Side-chain swaps in a minibinder against a VapC family toxin

The target was a type II toxin-antitoxin system VapC family toxin from the TACK group.

Target sequence: MRLFDTTFIIDLVNGDPGAARLAKTVDEEESFAAISVITVHEYLLGVHLAYTGPKEIQDQLEKARRDMIPYQTIPLTTEIAEESSKVQAQMQRRGETPGLNDLYIASTALTLKLALVTRNAQDFRRIPGLKIETY

Starting minibinder: SKKEEIIRLIRKAMEHNGQENDRQSLSLNKLSLSQLEKLFKAYMSQVDDEEVKKELKSDFREVKRA

Modelled complex:
């Protein structure tokens, strides 16, 4: 049971063989696949930064939304925010300052007990209790 | 079963919030009871009608008690 981040969606869309194999496995097993609402933000931000024409942006947003249809979007809840405060405090006591988006994504995975699927495992290895799956 | 009843409550909350995902509806059976309870709380927390939210909470308590 998995939470996927933005790096996985990008790699899958770009034809990465590892991402494609994992997506095929997930589809065949009919296993639960989720993304954070923070991942929705990150993925759509890329569209707004790459295009400037209103019709172009609308067309590319529709395309990006289709890329996200296979996943259940998990909202950023009070419980997840509370978890993120605990995780951030633990990291700051070690002299580490997490990226806020990564913090919320990891806290979603921790709260729902999902394995985080990401290309950037190094960015997440410092988070206690987080199960990380690479592809 | 308890899992089936919790899945029904999750779908009810998602429907109320406009958050349904037909692709993932079948995969909910793959989650553990603990994961389903967490997922229910996530979607129930977004219900903006206090009477519907109270009903969902009450139904959830009854499912756990049974």
């Amino acid at each position: 049971m998995r939470l996927f981040d933005t790096t996985f969606i990008i790699d899958l869309v770009n034809g990465d063989p590892g991402a494609a194999r994992l997506a095929k496995t997930v589809d065949e097993e009919e296993s639960f696949a989720a993304i954070s609402v923070i991942t929705v933000h990150e993925y759509l931000l890329g569209v707004h930064l790459a295009y400037t024409g209103p019709k172009e942006i609308q067309d590319q947003l529709e395309k990006a939304r289709r890329d996200m249809i296979p996943y259940q979007t998990i909202p950023l809840t009070t419980e997840i925010a509370e978890e993120s405060s605990k995780v951030q405090a633990q990291m700051q006591r070690r002299g580490e300052t997490p990226g806020l988006n990564d913090l919320y994504i990891a806290s979603t995975a921790l709260t729902l007990k999902l394995a985080l699927v990401t290309r950037n495992a190094q960015d997440f290895r410092r988070i206690p209790g987080l199960k990380i799956e690479t592809y | 079963s308890k899992k089936e009843e919790i899945i029904r409550l999750i779908r009810k909350a998602m429907e109320h919030n406009g958050q349904e995902n037909d692709r993932q509806s079948l995969s909910l059976n793959k989650l553990s009871l603990s994961q389903l309870e967490k997922l229910f709380k996530a979607y129930m927390s977004q219900v903006d009608d206090e009477e519907v939210k109270k009903e969902l909470k009450s139904d959830f308590r009854e499912v756990k008690r049974a």

Every structure and effect on binding described here came from computation, not experiment.

The first mutant was S34D/Q35F, and its predicted affinity fell sharply. In the binder's third helix, S34 had hydrogen-bonded to target K113, and Q35 to that residue's backbone. The mutant could not be placed reliably on the target. A phenylalanine side chain cannot replace glutamine's hydrogen bond, which may have mattered, but the two swaps were not tested separately.

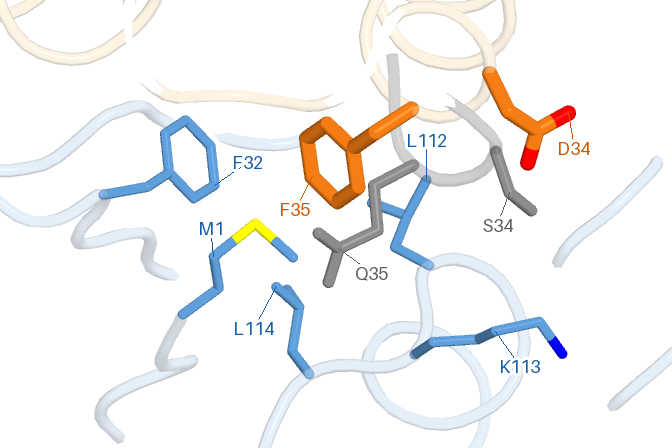
S34D/Q35F near target M1, F32, L112, K113 and L114, with old side chains in gray, new ones in orange and target residues in blue. In every panel, a dashed line is a polar contact in that particular model; a bond that most other predictions lack is treated as absent in the text.

Following L39K, the binder was expected to hold the target far less well than the parent sequence, still the starting design. L39, also in the third helix, had rested against target F32, and with lysine there no convincing binding arrangement emerged. Burying a charge against an aromatic, hydrophobic patch was probably costly.

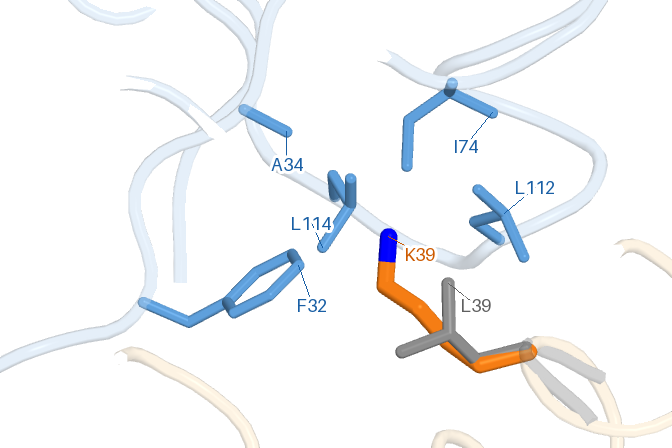
L39K laid onto the parent's pose, with target F32, A34, I74, L112 and L114.

The modelling suggested that Q46V hindered recognition of the target. Binder Q46 had leaned on target P75, whereas the valine mutant's position was uncertain. Valine is shorter and branches close to the backbone, so it may have fitted this part of the third helix poorly.

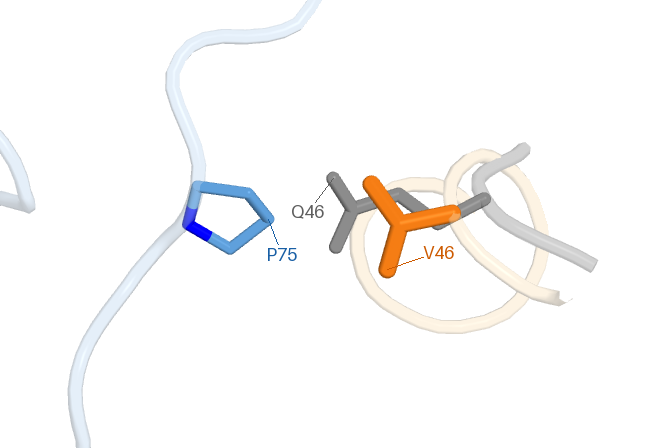
Q46V beside target P75.

Y43E was flagged for a large predicted loss of affinity. Binder Y43 had lain against target Q72 and P75, hydrogen-bonding to Q72 and the backbone of T73. No dependable complex emerged with glutamate, which presumably offered too little nonpolar surface, or an unwelcome charge, in place of the ring.

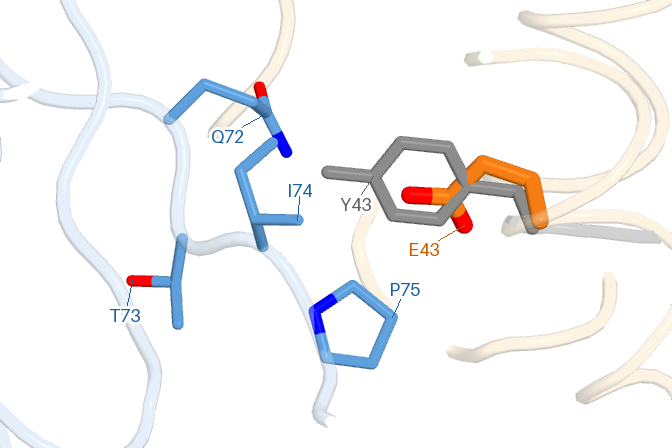
Y43E laid onto the parent's pose, with target Q72, T73, I74 and P75.

Carrying Q19A, the design was predicted to bind more strongly than the parent sequence. This binder residue, in the loop between the first two helices, made a backbone hydrogen bond to target Q72 both before and after the swap. That suggested why the glutamine side chain was dispensable, though it did not explain the gain. Q19A was carried forward.

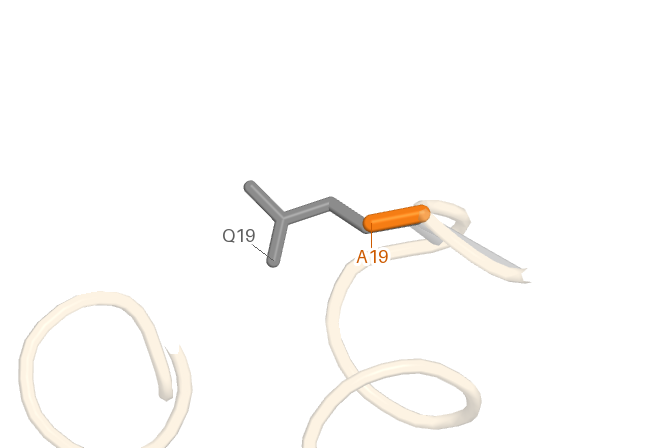
Q19A, with no target residue close enough to be drawn.

Next came S27R/Y43F, and computed affinity improved. In the binder's second helix, S27 had simply touched target F32. R27 kept that contact, formed a salt bridge with target D27, lay along E30 and S31, and hydrogen-bonded to the S31 backbone. Binder F43 gave up tyrosine's hydrogen bonds but stayed against target Q72 and P75 and added I74. Binder Q24 also gained contact with target F32 and Y71.

Arginine plausibly suited the acidic patch and phenylalanine the largely nonpolar one, although neither could be credited alone. Both joined the parent sequence.

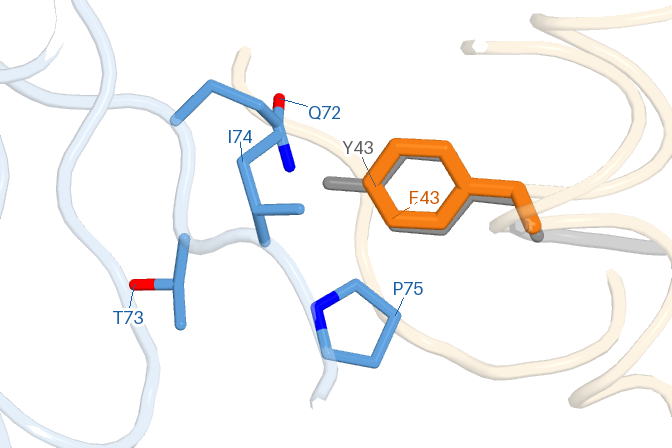
Y43F among target Q72, T73, I74 and P75.

After Q24I, the target was expected to be bound far more weakly. Q24, in the binder's second helix, had nestled among target F32, A33, Y71 and Q72, hydrogen-bonding to the backbones of A33 and P70. The mutant had no trustworthy placement. Isoleucine has no side-chain amide, so it probably left those backbone groups without partners.

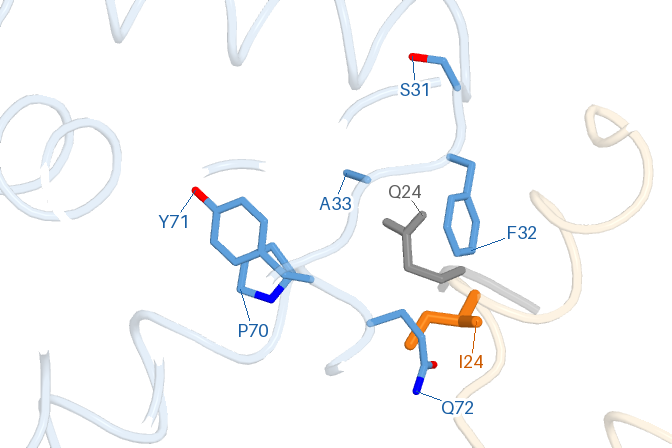
Q24I with target S31, F32, A33, P70, Y71 and Q72.

The calculations indicated that Q46L weakened recognition. Leucine touched target P75 just as glutamine had, while binder K38 lost its contact with target L112. The local contacts did not explain the drop, but together with Q46V it hinted that this position preferred a polar side chain.

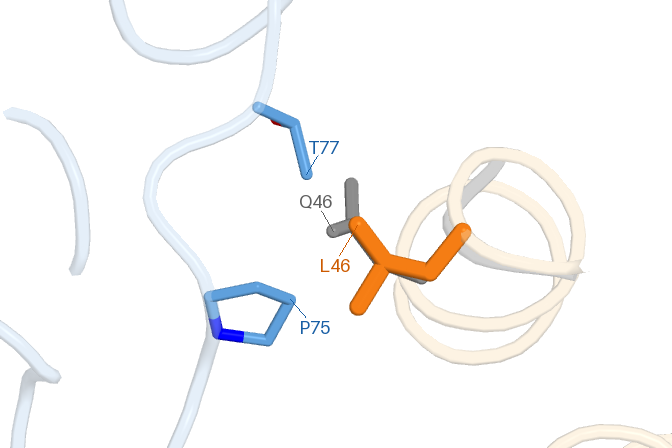
Q46L beside target P75 and T77.

R23S registered as a predicted loss of affinity. R23, in the binder's second helix, had formed a salt bridge with target D27, whereas serine only grazed target P70. Losing the charge pair, the bulk of the side chain, or both could have been responsible.

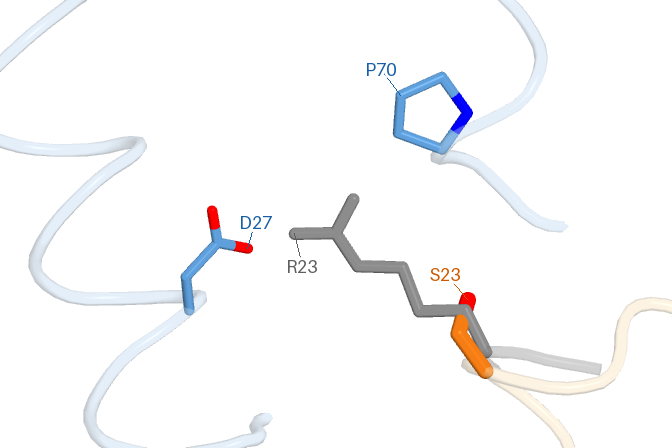
R23S near target D27 and P70.

With R23I, the design was predicted to bind about as well as the parent sequence. Isoleucine also gave up the salt bridge to target D27 and hardly reached P70, and binder R27 slipped off target F32. The bridge therefore seemed dispensable here. Isoleucine's greater bulk may have compensated in a way serine could not, though the contacts did not show how. The parent kept R23.

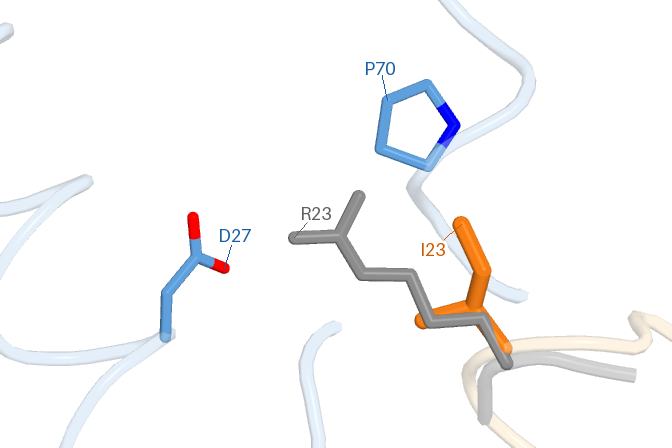
R23I near target D27 and P70.

For R23Q/S34A, computed affinity declined. Binder Q23 only brushed target D27 and P70 in place of the salt bridge, and binder A34 traded serine's hydrogen bond to target K113 for a faint touch. Binder R27 again lost target F32. With polar contacts removed at separate sites, the cost could not be assigned to either swap.

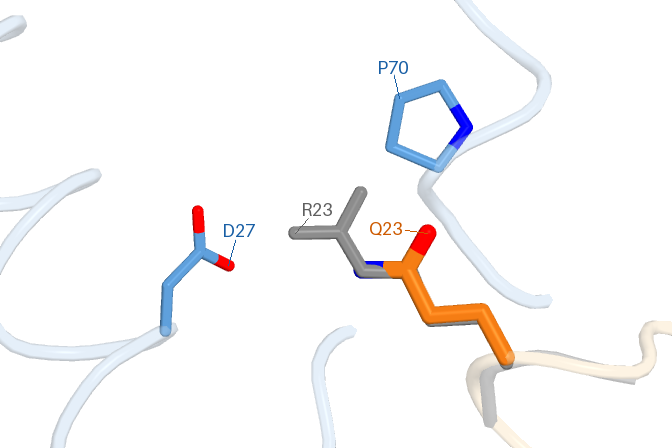
R23Q near target D27 and P70.

Following K38A/A42V, both in the third helix, the binder was expected to hold the target better than the parent sequence did. A38 gave up lysine's salt bridge with target E79 but stayed against L112. V42 settled onto target P75 and T77, which alanine had scarcely reached. Elsewhere, binder S34 went from hydrogen-bonding with target K113 to resting against it, and binder R27 left target F32.

Valine may have filled a small gap, outweighing the lost charge pair, but no mutant isolated it. Both swaps were carried forward.

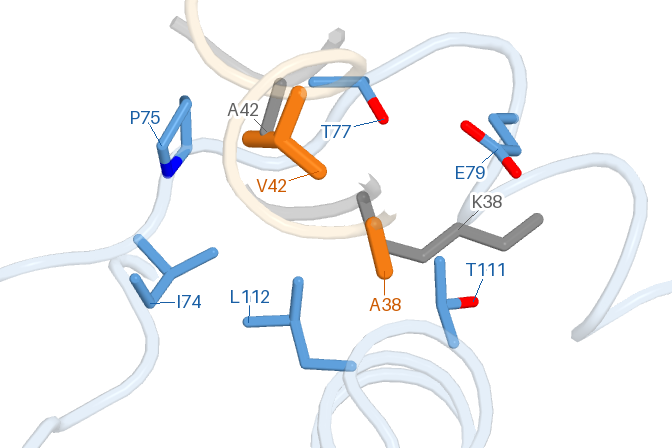
K38A/A42V with target I74, P75, T77, E79, T111 and L112.

The modelling suggested that M14E/A66S impaired recognition. M14, in the binder's first helix, had pressed against target Q72, which glutamate only skimmed. Binder N21, Q24 and F43 also lost their packing against target Q72, Y71 and P75, respectively. Binder position 66 had no lasting target contact in either form, making M14E the likelier, though unproven, cause.

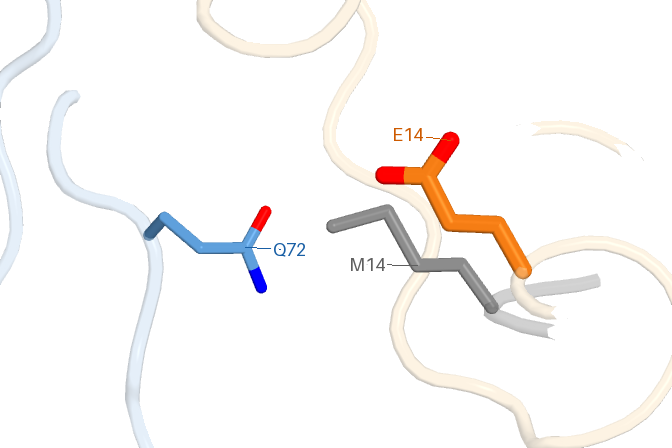
M14E beside target Q72.

R23K/R27N was flagged for a steep fall in predicted affinity. Both binder arginines had formed salt bridges with target D27, and neither replacement did. K23 made only glancing contact with target P70, while N27 retained the contacts with target E30 and S31, including the backbone hydrogen bond, and added F32. Since R23I had been tolerated, one reading was that D27 could spare one arginine partner but not both.

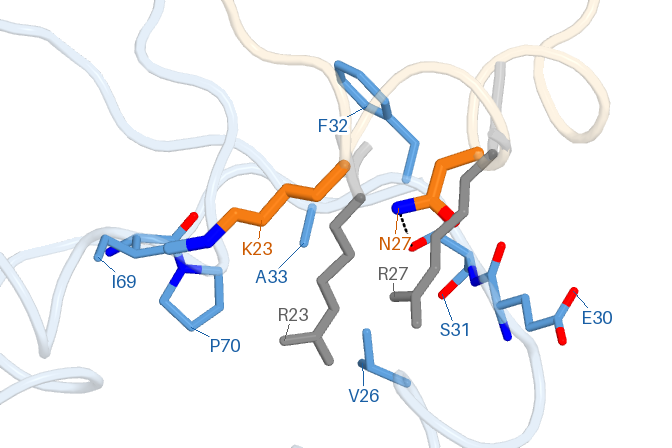
R23K/R27N with target V26, E30, S31, F32, A33, I69 and P70.

Carrying R27N/L28Q, the design was modelled as a much weaker binder than the parent sequence. Binder R27 had paired with target D27 and lain along E30 and S31, while its neighbour L28 had covered target F32. The mutant found no well-defined position. Removing a charge and making a hydrophobic contact polar could each have contributed.

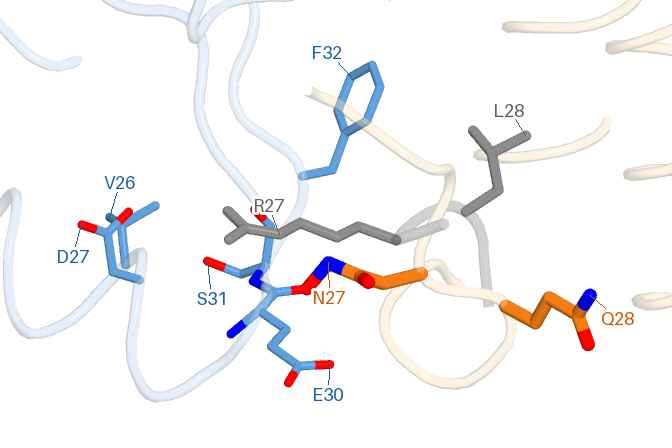
R27N/L28Q with target V26, D27, E30, S31 and F32.

With S34E, computed affinity stayed about level. Glutamate rested against target K113 as serine had, without forming the salt bridge their opposite charges might suggest. Such pairs often add little where water competes for them. The swap was not kept.

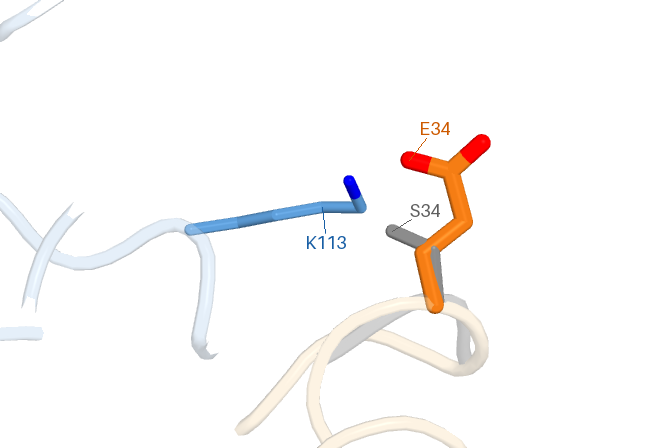
S34E beside target K113.

After Q24F, the target was expected to be bound far less tightly than by the parent sequence. Phenylalanine touched only target Q72, losing glutamine's packing against F32, A33 and Y71 and its hydrogen bonds to the A33 and P70 backbones. Binder M14 also came away from Q72, and binder A19 and N21 lost their hydrogen bonds to target Q72 and I69, respectively. As with isoleucine, the missing amide probably mattered, and the large ring may have pushed its neighbours away too.

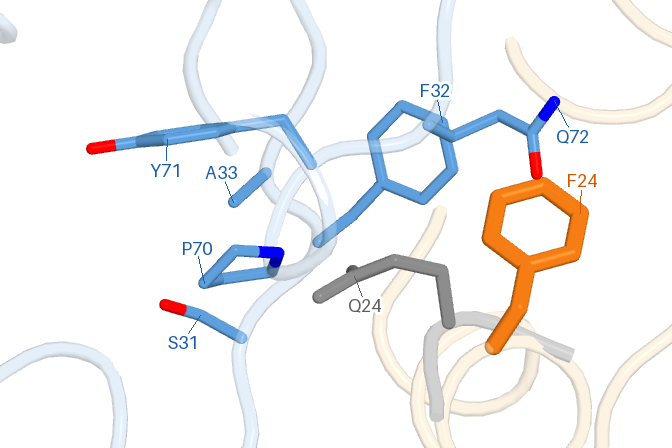
Q24F with target S31, F32, A33, P70, Y71 and Q72.

The best design overall carried Q19A/S27R/K38A/A42V/Y43F. It was predicted to bind far better than the starting design, and its interface was modelled with confidence.

Final sequence: SKKEEIIRLIRKAMEHNGAENDRQSLRLNKLSLSQLEALFKVFMSQVDDEEVKKELKSDFREVKRA

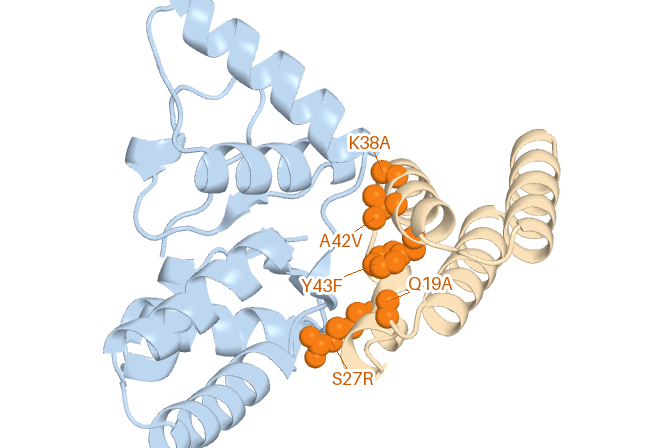
The whole final complex, with the target in pale blue, the binder in pale orange and side chains that differ from the start as orange spheres.

Taken together, the predictions favored a binder that hydrogen-bonded to the target's backbone and covered the nonpolar surface nearby. Glutamine at binder position 24 was central, reaching the backbones of target A33 and P70, with further hydrogen bonds from binder N21, Q35 and the backbone of A19. Around target F32, the favored design placed leucines at binder positions 28, 31 and 39. Along target Q72 to T77, it offered methionine at 14, valine at 42, an aromatic ring at 43 and glutamine at 46. Target D27 appeared to want an arginine partner, supplied by binder positions 27 and 23, although isoleucine was tolerated at 23.

The predictions argued against hydrophobic replacements at binder positions 24 and 46, lysine at 39, glutamate at 43 and serine at 23. On the less direct evidence of paired swaps, they also disfavored glutamate at 14, glutamine at 28, phenylalanine at 35 and removing both arginines facing D27. Charge pairing elsewhere seemed optional: an acid facing target K113 brought no predicted gain, and the best design did without a salt bridge to target E79.